# Substitutions in a nanobody against a cyclic-phosphate processing Receiver domain

The target is a cyclic-phosphate processing Receiver domain-containing protein from the Parcubacteria group.

Target sequence: MKIFLDDQAWGDVREARVPRGWRVAVNFAEFKALIEESYETGDKVEAISFDNDLGEGSGELIEGVEIMKWLSERYPEIFRPEVEITVHSENVEAKRNMLGKIKFWQERVDELIAAKDRPDPWNELKVK

Starting nanobody, numbered sequentially along the chain: QVQLVESGGGLVQAGDSLRLSCAASGRTDGIEEMGWFRQAPGKERERVASIGWSDGSTDYADSVKGRFTISRDNAKRTLYLQMNTLKPEDTAVYYCAARITRFLNYWGQGTQVTVSS

Computed backbone of the complex, before any changes:
Amino acid sequence: MKIFLDDQAWGDVREARVPRGWRVAVNFAEFKALIEESYETGDKVEAISFDNDLGEGSGELIEGVEIMKWLSERYPEIFRPEVEITVHSENVEAKRNMLGKIKFWQERVDELIAAKDRPDPWNELKVK
Amino acid sequence: QVQLVESGGGLVQAGDSLRLSCAASGRTDGIEEMGWFRQAPGKERERVASIGWSDGSTDYADSVKGRFTISRDNAKRTLYLQMNTLKPEDTAVYYCAARITRFLNYWGQGTQVTVSS
């Protein structure tokens, strides 16, 4: 499975932006659904291309951070070297920042996998 | 990798003050939160104080609120704990911690604080 994450890959623009044979997610919810489908069906994630505009262009740097945080905690295996992770932004500074965050998780992938499901020592109160 | 080194522990009298320091080195660009934990003999490790690394928000255990102050110097990559009006029940090994994710944390080796009556 190859995933193209871009909030502007909708309608007519999709053919010009998205490589042939890639699955499209236009938001975090669709991205989560594709990752979960990959694990359910055994169609392993081979590549992800991020649009930095999800973190910057939407005015929501938080969405890019939320995706990375969610992956690092739930599916840290995505940061293994067998998965090609790229950024398709034209904004050079934003692209560099996004690639730096991706590299941070990739360098820690073995630690992230080993840490999965450990107790949370920070005692965050979850009153539901 | 992140390395954390505590200093400033020691033996003091009840009512005294101490300042703990935690120097952070290595790959620190991913720290979400830093804090101080302590473990007294025969007790579980407990969170004493924490500070959000980007927003500076602080949180304290009820037992230390009003007596202890957490602070940071981002330029020096150093976390501090100012401990005033120390009590014998504050006796513990104090650990510096850096939160990367809910599950991935780095810990210092600890510094002993002993408060005699």

Every structure and every change in binding described here is a computed prediction, not a measurement.

## F103L

The binder's Phe103, in CDR3, rests against the target's Glu73, Ala115, Asp117 and Arg118. Leucine is predicted to diminish binding, and the mutant cannot be placed reliably. A smaller, branched side chain probably covers this patch less well than a flat ring.

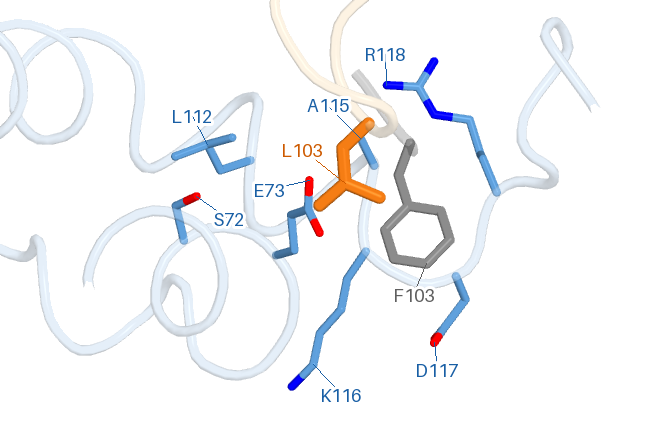
F103L near the target's Glu73, Ala115, Asp117 and Arg118, with the old side chain gray, the new one orange and target residues blue. These views use one predicted model apiece and draw its polar contacts as dashes; a bond that most other predictions lack is treated as absent in the text.

## R99E/R102N

In CDR3, Arg99 forms salt bridges with the target's Asp120 and Glu124 and leans on Trp122, while Arg102 hydrogen-bonds through its backbone to the target's Glu73. The double mutant is predicted to bind far worse, with no dependable binding mode. Losing positive charge and adding a carboxylate beside acidic residues is the likely problem, though neither substitution is tested alone.

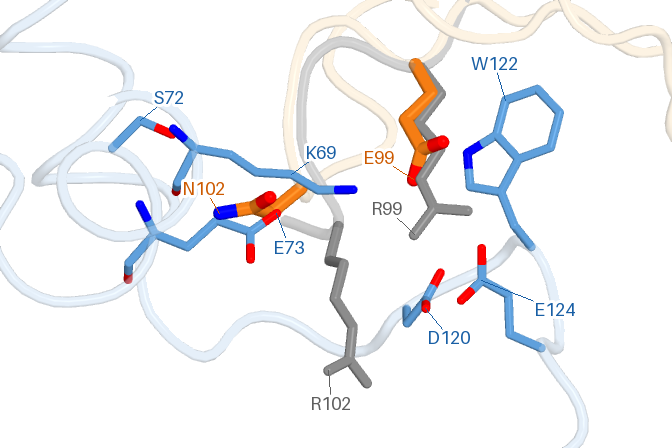
R99E/R102N overlaid on the parent's pose, with the target's Glu73, Asp120, Trp122 and Glu124.

## G35V

The binder's Gly35, in CDR1, just grazes the target's Trp122. Valine is expected to reduce affinity sharply, leaving the binder's position uncertain. The absence of a side chain may be what makes room for the tryptophan.

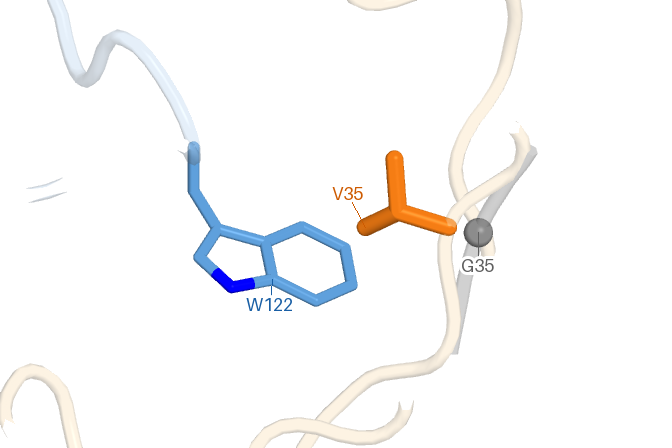
G35V overlaid on the parent's pose, beside the target's Trp122.

## L104V

Leu104 of CDR3 sits against Glu111, Leu112 and Ala115 on a target helix. With valine, the modelled interaction gets much weaker and no clear pose emerges. Valine is still hydrophobic, but may be too short to reach the helix.

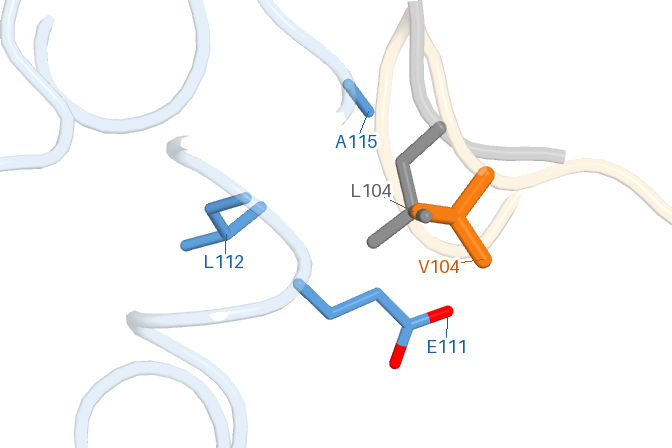
L104V facing the target's Glu111, Leu112 and Ala115.

## L104M

Methionine now replaces the same leucine, opposite the target's Glu111, Leu112 and Ala115. This is predicted to be very harmful, and the complex is poorly defined. Methionine has ample reach, so the site seems to depend on leucine's particular branched shape.

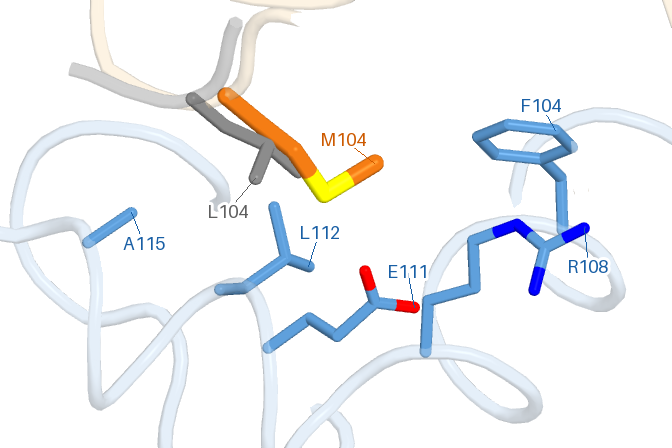
L104M among the target's Phe104, Arg108, Glu111, Leu112 and Ala115.

## G35R/F103Y

This mutant changes Gly35, at the edge of the target's Trp122, and Phe103, which lies along the target's Glu73, Ala115, Asp117 and Arg118. Predicted binding falls steeply, and the docking is unreliable. Arginine could crowd the tryptophan, as suspected for valine, but the tyrosine's share cannot be separated out.

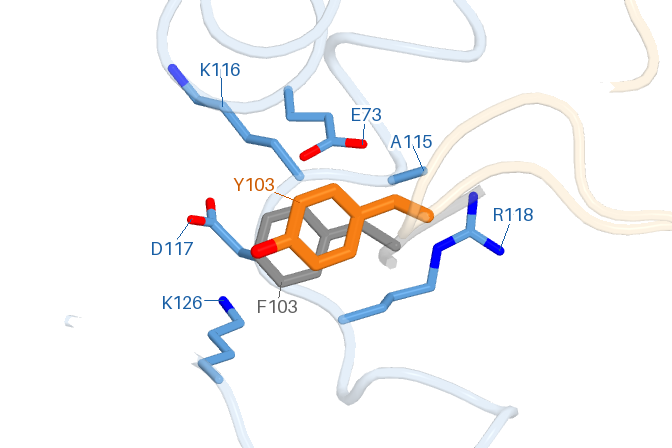
The F103Y substitution near the target's Glu73, Ala115, Asp117 and Arg118.

## L104K

Lysine takes over from the binder's Leu104, which contacts the target's Glu111, Leu112 and Ala115. It is expected to reduce affinity greatly, and yields no trustworthy pose. Although Glu111 offers an opposite charge, lysine probably lacks the shape and hydrophobicity this spot needs.

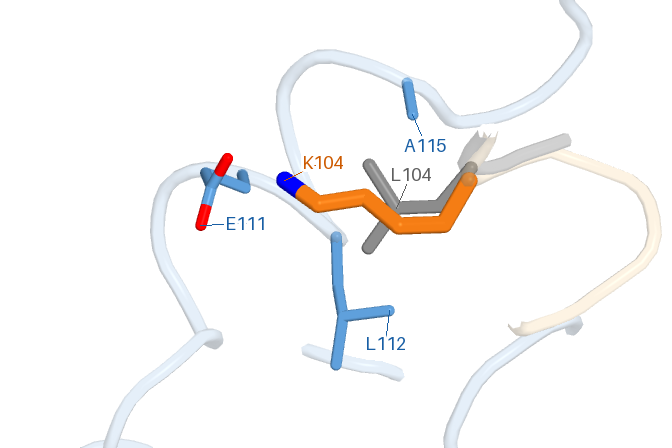
L104K overlaid on the parent's pose, with the target's Glu111, Leu112 and Ala115.

## S50G

Ser50, in CDR2, also touches the target's Trp122. The glycine mutant is predicted to bind much worse, without a settled orientation. Removing the side chain may leave a gap beside the ring or loosen the binder's backbone.

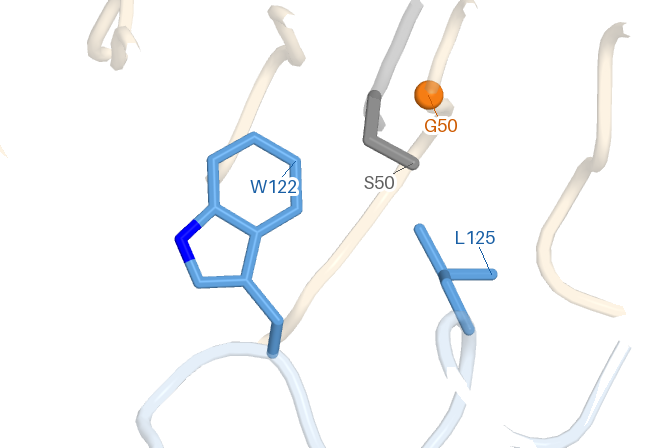
S50G beside the target's Trp122 and Leu125.

## N105V

Asn105, in CDR3, contacts the target's Pro121 and hydrogen-bonds to Trp122. Valine is predicted to boost binding, and this mutant becomes the parent sequence.

The hydrogen bond is gone, but Val105 nestles against both target rings, which plausibly suit a nonpolar neighbour. Elsewhere, the binder's Glu33 picks up a hydrogen bond to Trp122, perhaps compensating. Its Glu32 gains a salt bridge to the target's Lys101, and its Val2 meets the target's Phe104.

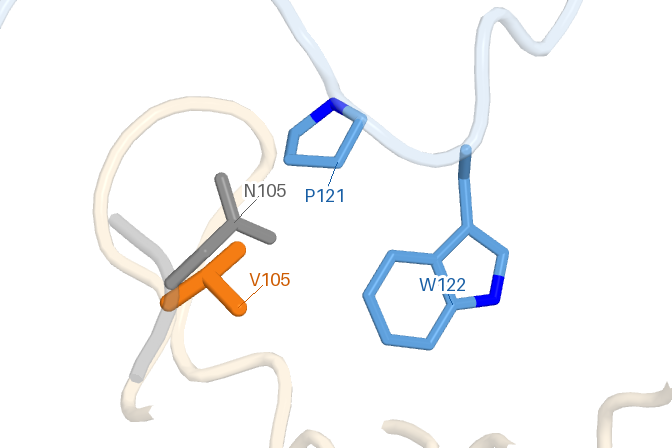
N105V next to the target's Pro121 and Trp122.

## G35D/Y106Q

Gly35 lightly brushes the target's Trp122, while Tyr106 of CDR3 lies against the target's Glu111 and hydrogen-bonds to it. Together, the substitutions are predicted to be very harmful, and the binding mode becomes uncertain. A charge beside the tryptophan, the loss of the tyrosine ring, or both could be responsible.

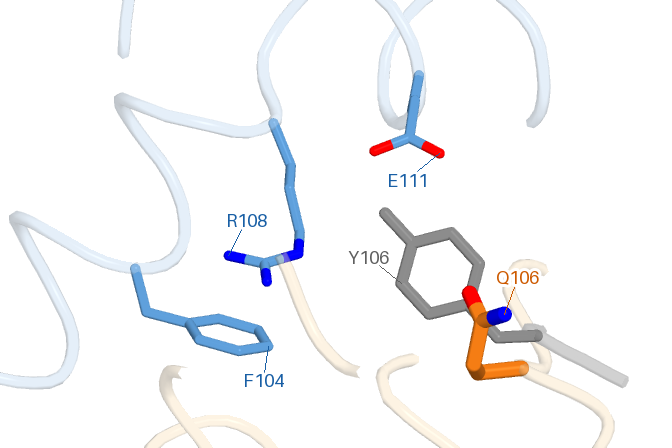
The Y106Q substitution near the target's Phe104, Arg108 and Glu111.

## G30H

Gly30, in CDR1, makes only glancing contact with the target's Phe104. Histidine is predicted to diminish binding severely, and no convincing placement is found. The loop may need glycine's backbone freedom, or simply lack space for a ring here.

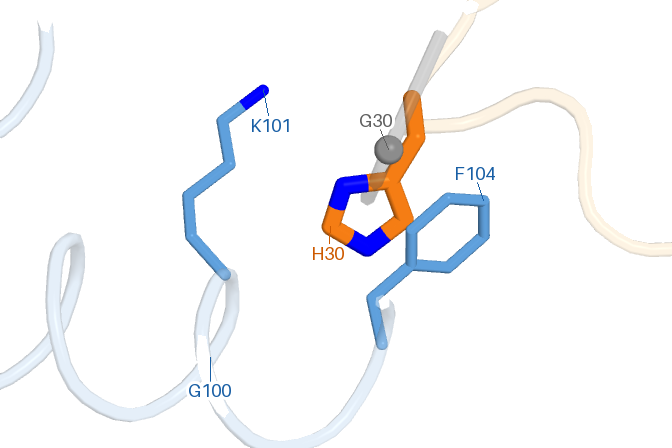
G30H near the target's Gly100, Lys101 and Phe104.

## I31F

Next along CDR1, Ile31 scarcely reaches the target's Lys101. Phenylalanine is expected to enhance affinity, and joins N105V in the parent sequence.

The new ring settles against the target's Phe104, while the binder's Arg27 loses its contact with that residue. Aromatic packing probably makes better use of this hydrophobic surface.

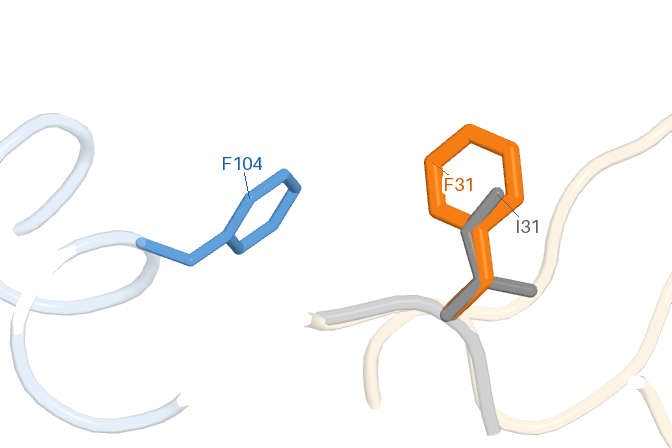
I31F beside the target's Phe104.

## R27P/S50P

Arg27 of CDR1 now lies against the target's Lys103, placing like charges close together, and Ser50 of CDR2 touches the target's Trp122. With prolines at both positions, the modelled interaction gets stronger, so both enter the parent sequence.

Pro27 and the binder's Asp29 now contact the target's Phe104, and Pro50 keeps the contact with Trp122. Framework Arg47 gains hydrogen bonds to the target's Asn123 and the backbone of Trp122, while the binder's Phe37 and Trp107 let go of the target's Pro121. Relieved repulsion and a stiffer backbone may both help, but neither proline can be credited separately.

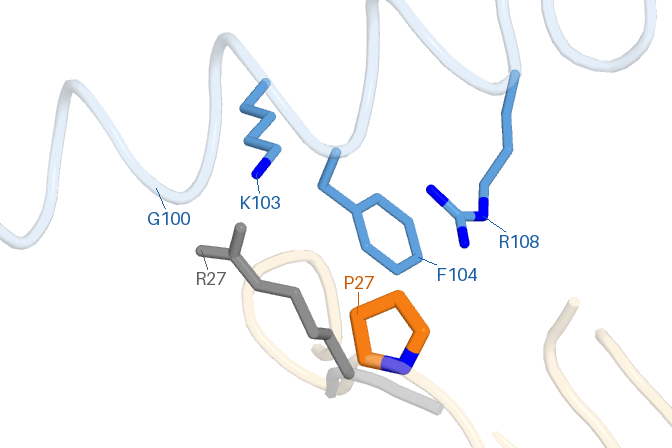
The R27P substitution among the target's Gly100, Lys103, Phe104 and Arg108.

## A98G

Ala98, at the base of CDR3, has only marginal contact with the target's Trp122. Glycine is predicted to bind far worse.

That marginal contact persists. The binder's Arg47 loses its hydrogen bond to the target's Asn123, and its Trp107 returns to the target's Pro121. These shifts hardly explain so large an effect, so the alanine may instead support the loop's shape.

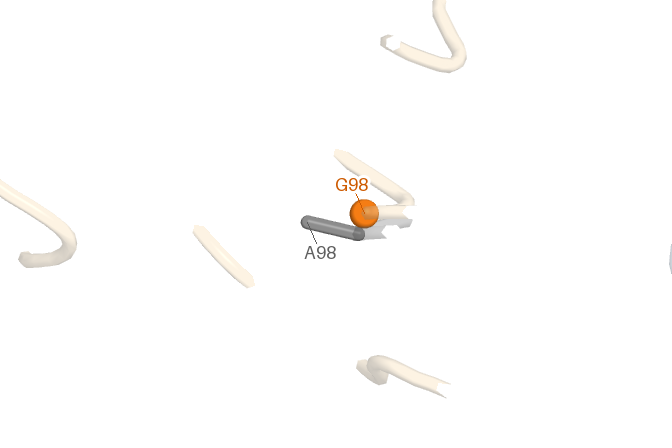
A98G, with no target residue close enough to be drawn.

## Y106Q

This time Tyr106, which rests on the target's Glu111 and hydrogen-bonds to it, is replaced alone. Glutamine is expected to reduce affinity substantially.

Gln106 hydrogen-bonds to the target's Arg108 instead, and the binder's Val2 and Asp29 lose touch with the target's Phe104. The new bond apparently cannot replace the ring and its hold on Glu111. This substitution could also account for the predicted loss with G35D/Y106Q, leaving the aspartate's effect unknown.

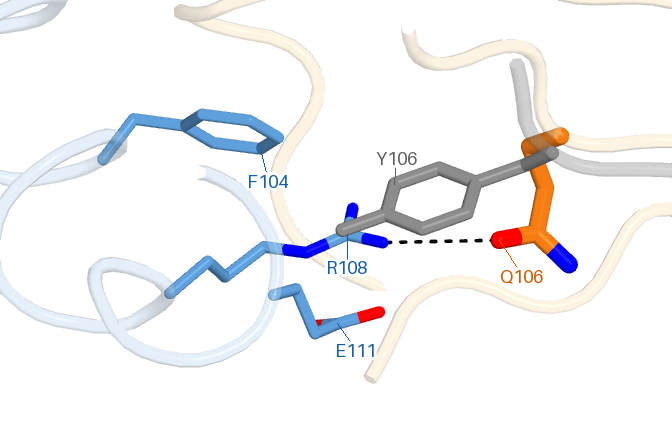
Y106Q near the target's Phe104, Arg108 and Glu111.

## The final design

The best design carries R27P/I31F/S50P/N105V. It is predicted to bind far better than the starting nanobody, and its interface is modelled with confidence.

Final sequence: QVQLVESGGGLVQAGDSLRLSCAASGPTDGFEEMGWFRQAPGKERERVAPIGWSDGSTDYADSVKGRFTISRDNAKRTLYLQMNTLKPEDTAVYYCAARITRFLVYWGQGTQVTVSS

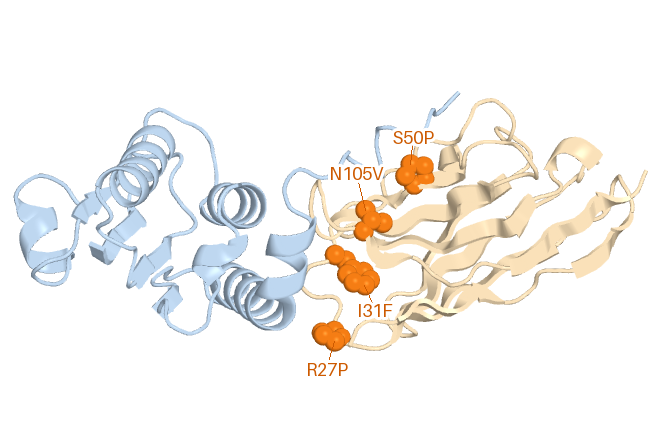
The final complex, with the target pale blue, the binder pale orange and the side chains that differ from the start as orange spheres.

## What this target wants from a binder

The predictions favor close, largely nonpolar packing around the target's Trp122 and Phe104. Near Trp122, that means valine at binder position 105, an open space at Gly35, and serine or proline rather than glycine at 50. Against the target's Phe104, they favor an aromatic ring at binder position 31, alongside Ile100 and Pro27, though that proline is tested only together with Pro50.

CDR3 carries much of the remaining interface. The predictions favor keeping its Phe103 against the target's Glu73 and Ala115, its Leu104 on the Glu111–Ala115 helix, and its Tyr106 bonded to Glu111. Charges are best kept complementary, with the binder's Arg99 and Arg102 facing the target's Asp120 and Glu73, and its Glu32 facing Lys69 and Lys101.

The changes to avoid, on these predictions, are added bulk at the binder's Gly30 or Gly35, glycine at 98, replacing both CDR3 arginines, and smaller or differently shaped side chains at binder positions 103, 104 and 106.